Side-chain substitutions in a minibinder against a VOC family protein

The target is a VOC family protein from Alphaproteobacteria.

Target sequence, possibly one domain of the protein: MFDHLGIIVRDAESAAAFYAAALMPLGLPIIQRHPNGAFIVGEQSGDRFLYVGPDAPGFWNEDHKSSRSPIHICFSAPSREAVDTFYEAALANGGKGNGEPGDRERGYYAAYVLDPDGNNIEAVYKSA

Starting binder sequence: QLTVKEISTAIAAAYTNADISDDPKEVRKLIKQGKKLLKHLKKRKLYRKFMKQIIAQLEAKLQ

Co-folded model of the target and the binder:
Amino acid sequence: MFDHLGIIVRDAESAAAFYAAALMPLGLPIIQRHPNGAFIVGEQSGDRFLYVGPDAPGFWNEDHKSSRSPIHICFSAPSREAVDTFYEAALANGGKGNGEPGDRERGYYAAYVLDPDGNNIEAVYKSA
Amino acid sequence: QLTVKEISTAIAAAYTNADISDDPKEVRKLIKQGKKLLKHLKKRKLYRKFMKQIIAQLEAKLQ
């Protein structure tokens, strides 16, 4: 469905600390770093990824700066333990709890954290 | 006892170092460091799993 996503953050260093720790249990390490502090999170293949950077695209203007309405991104987790570890690591690395790991509707097991910019990041395990 | 921040930071750094390190001397040093970290992860199954995978990646570089 998605090929890639991009988000703009206020502080690339704080975001990198958060995403490196939170998404590692989901098998999504930082796979690329840029000199301006931007980075890419994804599977080692690099086929699908999340771009995180401090700079807006050149075609954006003042109206395209950070939104007052944060975004929601949900990552697949391979297990309940991965969801728990995601939540724990996120809170330890600049995240704020927004829904403890637990059972949700339709047999999902999920947790929600706010990243340093207030974006709602979810990890979900869907049992077979 | 290591904190979650210490563990998560150390494992994230271990991923990066395992990817970029090719010098056999440095690779052996990283393996030794990883095995030392494993001793602090006895009750942390998922962190142990990732650290073991990183060590295996490093060991493959010495073959």
């Amino acid at each position: 469905m998605f090929d890639h996503l991009g988000i703009i953050v206020r502080d690339a260093e704080s975001a990198a600390a958060f995403y490196a720790a939170a998404l590692m249990p989901l098998g999504l390490p930082i796979i690329q770093r840029h000199p301006n502090g931007a980075f890419i999170v994804g599977e080692q293949s690099g086929d699908r990824f999340l771009y995180v950077g401090p700079d807006a695209p050149g075609f954006w203007n003042e109206d395209h700066k950070s939104s007052r309405s944060p975004i929601h991104i949900c990552f697949s987790a391979p297990s309940r333990e991965a969801v728990d570890t995601f939540y724990e690591a996120a809170l330890a690395n600049g995240g704020k709890g927004n829904g403890e790991p637990g059972d949700r509707e339709r047999g999902y097991y999920a947790a929600y954290v706010l990243d340093p910019d207030g974006n709602n990041i979810e990890a979900v395990y869907k049992s077979a | 006892q290591l904190t979650v921040k210490e563990i998560s930071t150390a494992i994230a750094a271990a991923y990066t170092n395992a990817d970029i390190s090719d010098d056999p001397k440095e690779v052996r040093k990283l393996i030794k460091q990883g095995k030392k970290l494993l001793k602090h992860l006895k009750k942390r199954k998922l962190y142990r799993k990732f650290m073991k995978q990183i060590i295996a990646q490093l060991e493959a570089k010495l073959q």

All structures and binding effects described here come from computational prediction, and none has been measured.

Problem: Is changing binder Asp19 to Gln predicted to be harmful or helpful to the complex?

Solution: Helpful, by a large margin. Asp19, in helix 1, has no steady contact with the target, whereas Gln rests against target Pro29 and Ile31. Binder Tyr15 and Thr16 also gain contacts, with target Gly27 and Ile30 respectively. A longer, uncharged side chain probably suits this nonpolar patch better than a carboxylate, which is costly to strip of water. This variant becomes the incumbent, the design on which substitutions are made and against which they are judged.

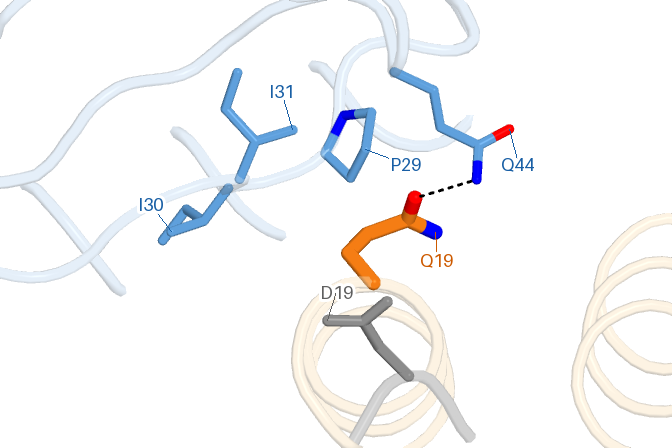
Binder Asp19 to Gln, with the old side chain in gray, the new one in orange, and target Pro29, Ile30, Ile31 and Gln44 in blue. Here and below, any dashes link polar atoms that lie close in one sampled model; some don't hold up in repeat predictions, and the text doesn't count them.

Problem: What is the expected affinity change for the binder's Val4 to Tyr variant?

Solution: A large decrease. Val4, early in helix 1, fits against target Glu88 and Ala92. With Tyr, the binder cannot be placed on the target with confidence, so there are no new contacts to read. The aromatic ring may be too bulky for a spot so close to a target helix. Val4 stays.

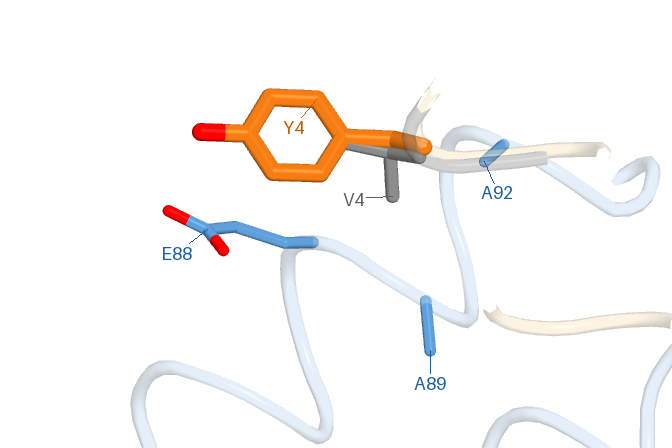
Binder Val4 to Tyr, with target Glu88, Ala89 and Ala92.

Problem: In which direction does predicted affinity move with binder Tyr47 to Lys?

Solution: Sharply downward. Tyr47, in helix 3, lies against target Met24 and Thr85 and hydrogen-bonds to target Glu88. The Lys variant has no reliable binding arrangement. Although Lys could in principle pair with that glutamate, a flexible, charged chain seems a poor replacement for the ring's broad surface. The incumbent stands.

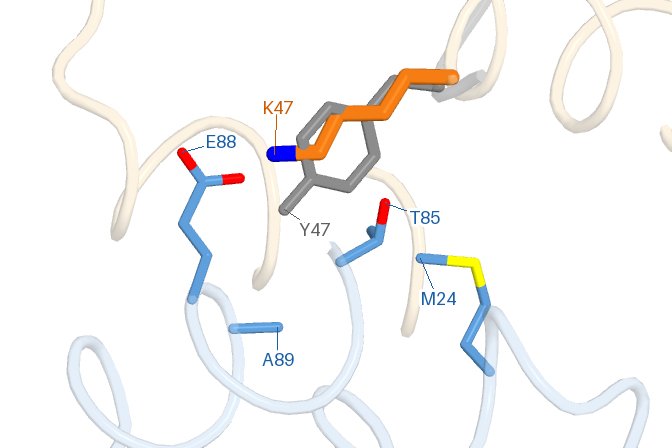
Binder Tyr47 to Lys, overlaid on the incumbent's pose, with target Met24, Thr85, Glu88 and Ala89.

Problem: Does binder Tyr47 to Ala weaken or strengthen modelled binding?

Solution: It weakens it greatly, and the binder's placement becomes uncertain. Ala favors helices and adds no charge, but its methyl group can neither cover target Met24 and Thr85 as the ring does nor hydrogen-bond to target Glu88. This suggests that losing Tyr is costly in itself, apart from any effect of the Lys charge. Tyr47 is kept.

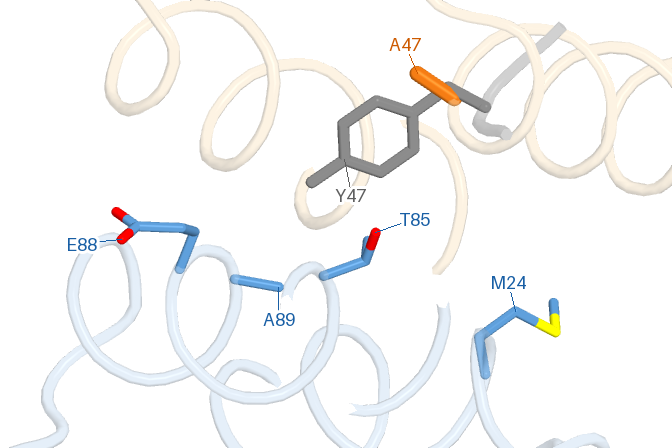
Binder Tyr47 to Ala, with target Met24, Thr85, Glu88 and Ala89.

Problem: Is binder Ser8 to Tyr expected to harm or help the complex?

Solution: It does severe harm. Ser8, in helix 1, hydrogen-bonds to target Asn93, and with Tyr in its place no dependable complex emerges. Both residues carry a hydroxyl, but Tyr holds it much farther from the backbone, which could both break the bond and crowd the interface. The substitution is dropped.

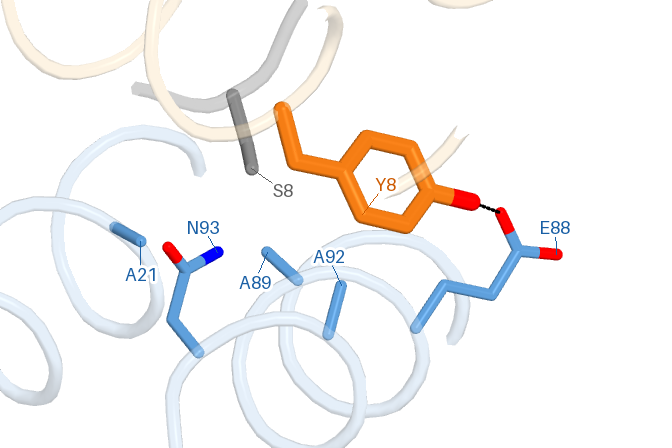
Binder Ser8 to Tyr, with target Ala21, Glu88, Ala89, Ala92 and Asn93.

Problem: What affinity change is computed for the binder's Ser8 to Ala variant?

Solution: A large decrease, again without a trustworthy placement. Ala is essentially Ser without its hydroxyl, so crowding cannot explain this result. The hydrogen bond to target Asn93 is the likeliest loss shared by the Ala and Tyr variants. Ser8 remains.

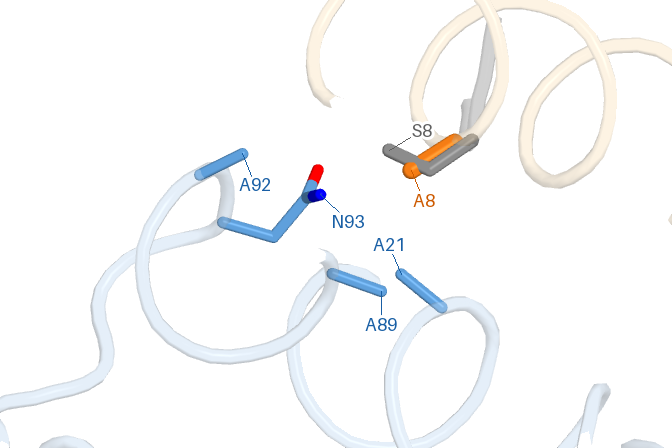
Binder Ser8 to Ala, with target Ala21, Ala89, Ala92 and Asn93.

Problem: Which way does modelled affinity move with binder Leu46 to Gly?

Solution: Nowhere; it stays about level. Leu46, in helix 3, touches target Glu81 and Thr85, and its backbone hydrogen-bonds to that same Glu81. Gly gives up the packing but keeps the bond, which needs no side chain. New hydrogen bonds, from binder Lys5 to target Asn93 and from binder Thr16 to the backbone of target Ile30, may offset any loss. The incumbent keeps Leu46.

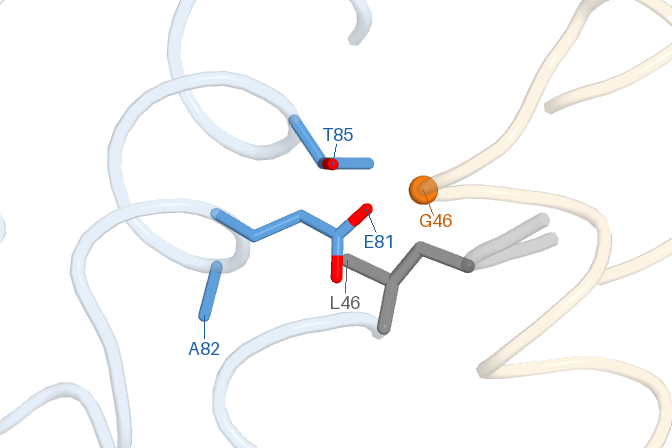
Binder Leu46 to Gly, with target Glu81, Ala82 and Thr85.

Problem: Does binder Ser8 to Leu weaken or strengthen predicted binding?

Solution: It weakens it greatly, leaving the bound arrangement unresolved. Leu adds bulk and its side chain cannot hydrogen-bond to target Asn93. Taken with Tyr and Ala, it suggests that this position needs a side chain that is both small and polar. Ser8 is retained.

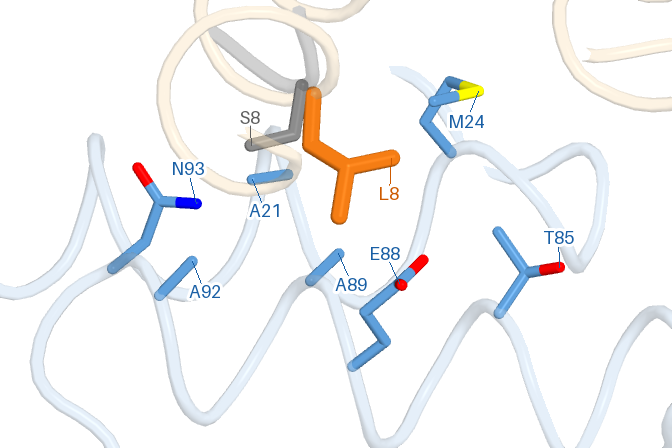
Binder Ser8 to Leu, overlaid on the incumbent's pose, with target residues including Ala21, Met24, Ala89 and Asn93.

Problem: Is binder Tyr47 to His harmful or helpful to the modelled complex?

Solution: Very harmful, with no convincing fit to the target. His is aromatic and can form hydrogen bonds, but it is shorter and more polar than Tyr. It probably cannot both cover target Met24 and Thr85 and reach target Glu88, so a ring alone appears insufficient. Tyr47 stays.

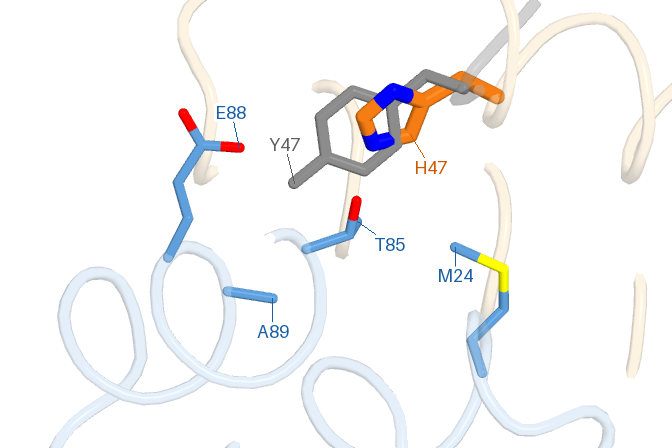
Binder Tyr47 to His, with target Met24, Thr85, Glu88 and Ala89.

Problem: What is the expected affinity change for the binder's Arg44 to Ala variant?

Solution: None to speak of. Arg44, in the loop before helix 3, forms a salt bridge with target Glu88, while Ala makes no lasting contact. Target Thr85 also exchanges its contact with binder Leu46 for one with binder Phe50. Salt bridges open to water often contribute little net stability, which may be the case here. The incumbent is unchanged.

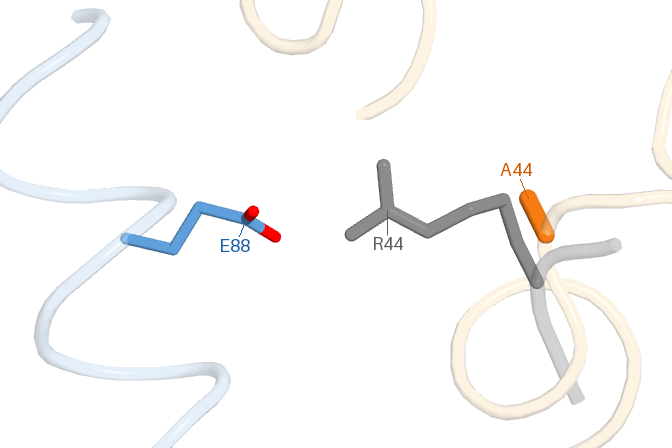
Binder Arg44 to Ala, with target Glu88.

Problem: In which direction does computed affinity move with binder Gln57 to Ser?

Solution: It hardly moves. Gln57, in helix 3, only grazes target Gln44, and Ser has no consistent partner. Elsewhere, binder Ser8 and Leu46 gain contacts while binder Thr9, Tyr15 and Thr16 lose some. Position 57 appears too peripheral for this shortening to matter, and Gln is kept.

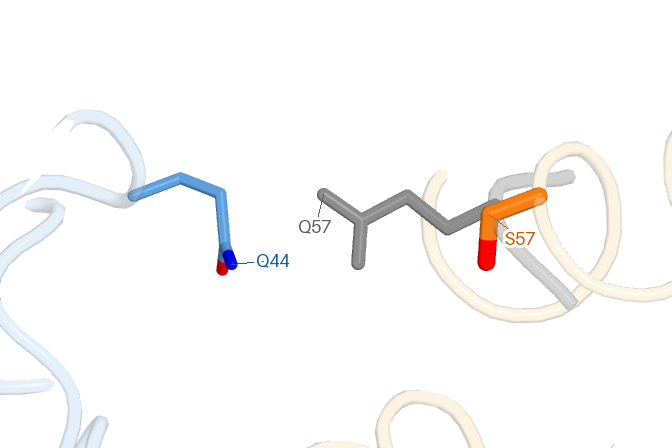
Binder Gln57 to Ser, with target Gln44.

Problem: Is binder Thr16 to Glu predicted to weaken or strengthen binding?

Solution: It strengthens it. Thr16, in helix 1, leans on target Ile30. Glu preserves that contact and extends to target Arg33, lying against it and forming a salt bridge. Its methylene groups suit the isoleucine and its negative tip complements the arginine, a combination that plausibly explains the gain. This variant, carrying Glu16 and Gln19, becomes the incumbent.

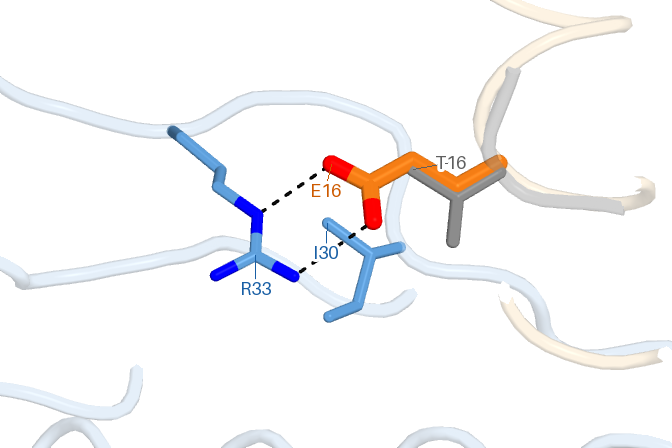
Binder Thr16 to Glu, with target Ile30 and Arg33.

Problem: Is binder Leu46 to Ile expected to be harmful or helpful to the complex?

Solution: Neither; it is roughly neutral. In the current incumbent, Leu46 meets target Glu81, Ala82 and Thr85, and Ile keeps all but Ala82. Since Gly is also tolerated, side-chain shape seems to count for little here. Leu46 remains.

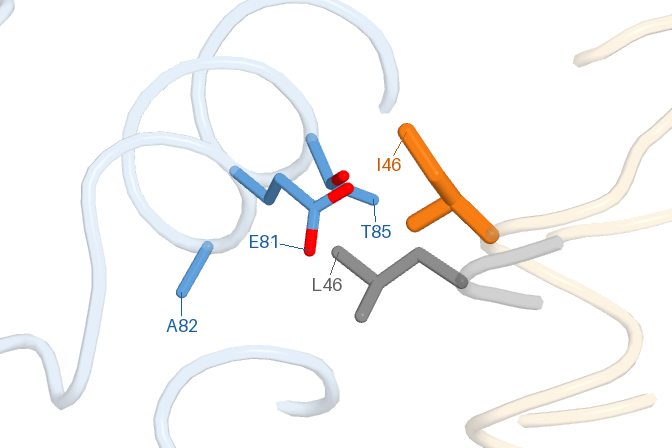
Binder Leu46 to Ile, with target Glu81, Ala82 and Thr85.

Problem: What affinity change is predicted for the binder's Gln19 to Leu variant?

Solution: Little or none. Leu sits against target Pro29 and Ile31, as Gln does, and also reaches target Gln44. Binder Tyr15 gains a hydrogen bond to that Gln44 but loses touch with target Met24. The tie suggests that Gln's advantage over Asp comes from uncharged packing and does not require the amide. Gln19 stays.

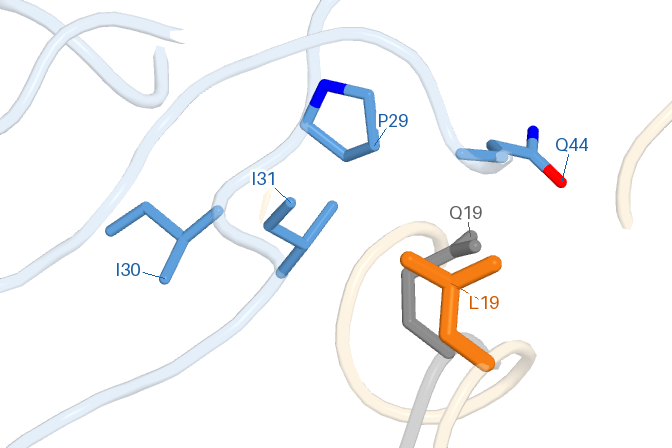
Binder Gln19 to Leu, with target Pro29, Ile30, Ile31 and Gln44.

Problem: Which way does expected affinity move with binder Glu16 to Ala?

Solution: Downward. Ala loses the packing against target Ile30 and Arg33, along with the salt bridge. Other helix 1 contacts shift in both directions: for example, binder Ser8 reaches target Ala21, while binder Ile11 leaves target Met24. With both Thr and Ala behind Glu, reach and negative charge look useful at this position. Glu16 is kept.

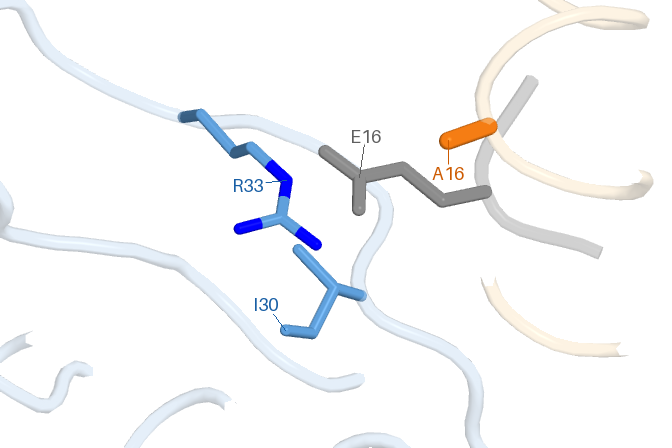
Binder Glu16 to Ala, with target Ile30 and Arg33.

Problem: Does binder Ala12 to Leu weaken or strengthen computed binding?

Solution: It weakens it. Ala12, in helix 1, faces target Ala20, and Leu adds contacts with target Ala21 and Met24. Binder Lys5 and Tyr15 also find new partners. However, binder Thr9 loses its hydrogen bond to target Asn93, and binder Tyr15 and Glu16 separate from target Gly27 and Ile30 respectively. The larger side chain may act as a wedge, touching more locally while disturbing the fit along the helix. Ala12 remains.

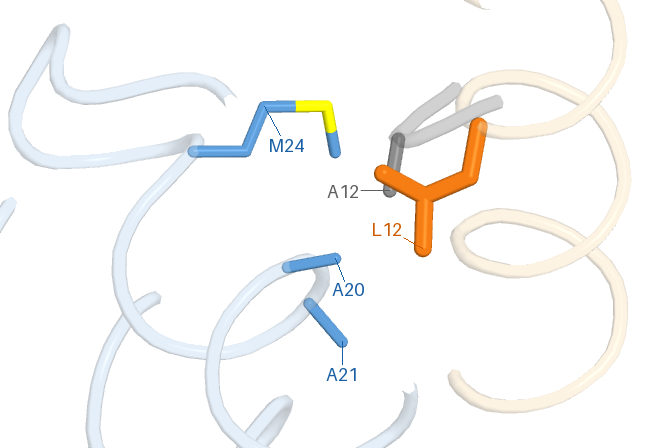
Binder Ala12 to Leu, with target Ala20, Ala21 and Met24.

Problem: Is binder Phe50 to Met predicted to be harmful or helpful to the complex?

Solution: Helpful. At this helix 3 position, Phe and Met both nestle against target Met24 and Pro25. Binder Ser8 gains contact with target Ala21, while binder Ile11, Tyr15 and Glu16 lose packing against target Met24, Gly27 and Arg33 respectively, though the salt bridge survives. These contacts do not explain the gain; flexible Met may simply follow the surface better than a rigid ring. The variant becomes the incumbent.

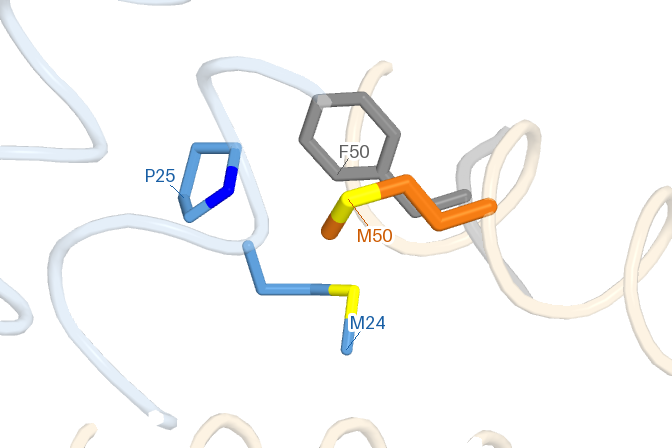
Binder Phe50 to Met, with target Met24 and Pro25.

The best design overall combines Thr16 to Glu, Asp19 to Gln and Phe50 to Met. It is predicted to bind far better than the starting binder, and its interface is modelled with confidence.

Final binder sequence: QLTVKEISTAIAAAYENAQISDDPKEVRKLIKQGKKLLKHLKKRKLYRKMMKQIIAQLEAKLQ

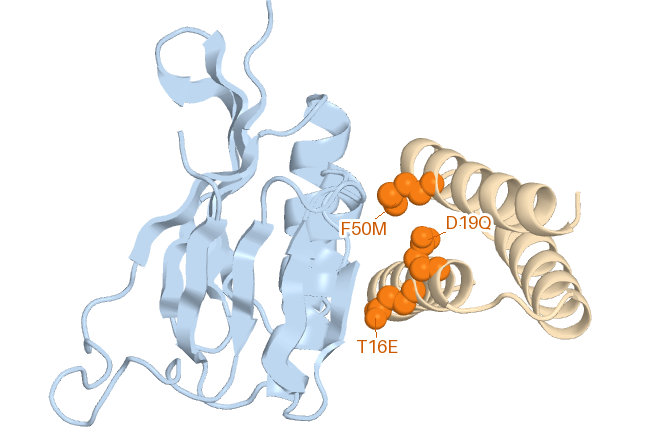
The whole final complex, with the target in pale blue, the binder in pale orange, and the substituted binder side chains Glu16, Gln19 and Met50 as orange spheres.

Against this target, the predictions favor compact side chains where binder helix 1 meets the target's helices: Val4 against target Glu88 and Ala92, Ser8 hydrogen-bonded to target Asn93, and Ala12 against target Ala20. Farther along, they favor Glu at binder position 16, spanning target Ile30 and Arg33, and an uncharged Gln or Leu at position 19, near target Pro29 and Ile31. In the final complex, binder Gln19 is held instead by a hydrogen bond to target Gln44. Binder Tyr15 lies against target Met24 and Pro29, but no variant tests it.

On binder helix 3, the predictions favor Tyr47 against target Thr85 and a flexible, nonpolar Met50 over target Met24 and Pro25. Binder positions 44, 46 and 57 each tolerate the substitutions tried, so a visible contact is not always a necessary one. For predicted affinity, the things to avoid in the binder are added bulk at positions 4, 8 and 12, loss of the Ser8 hydroxyl, replacement of Tyr47, a short uncharged side chain at 16, and Asp at 19.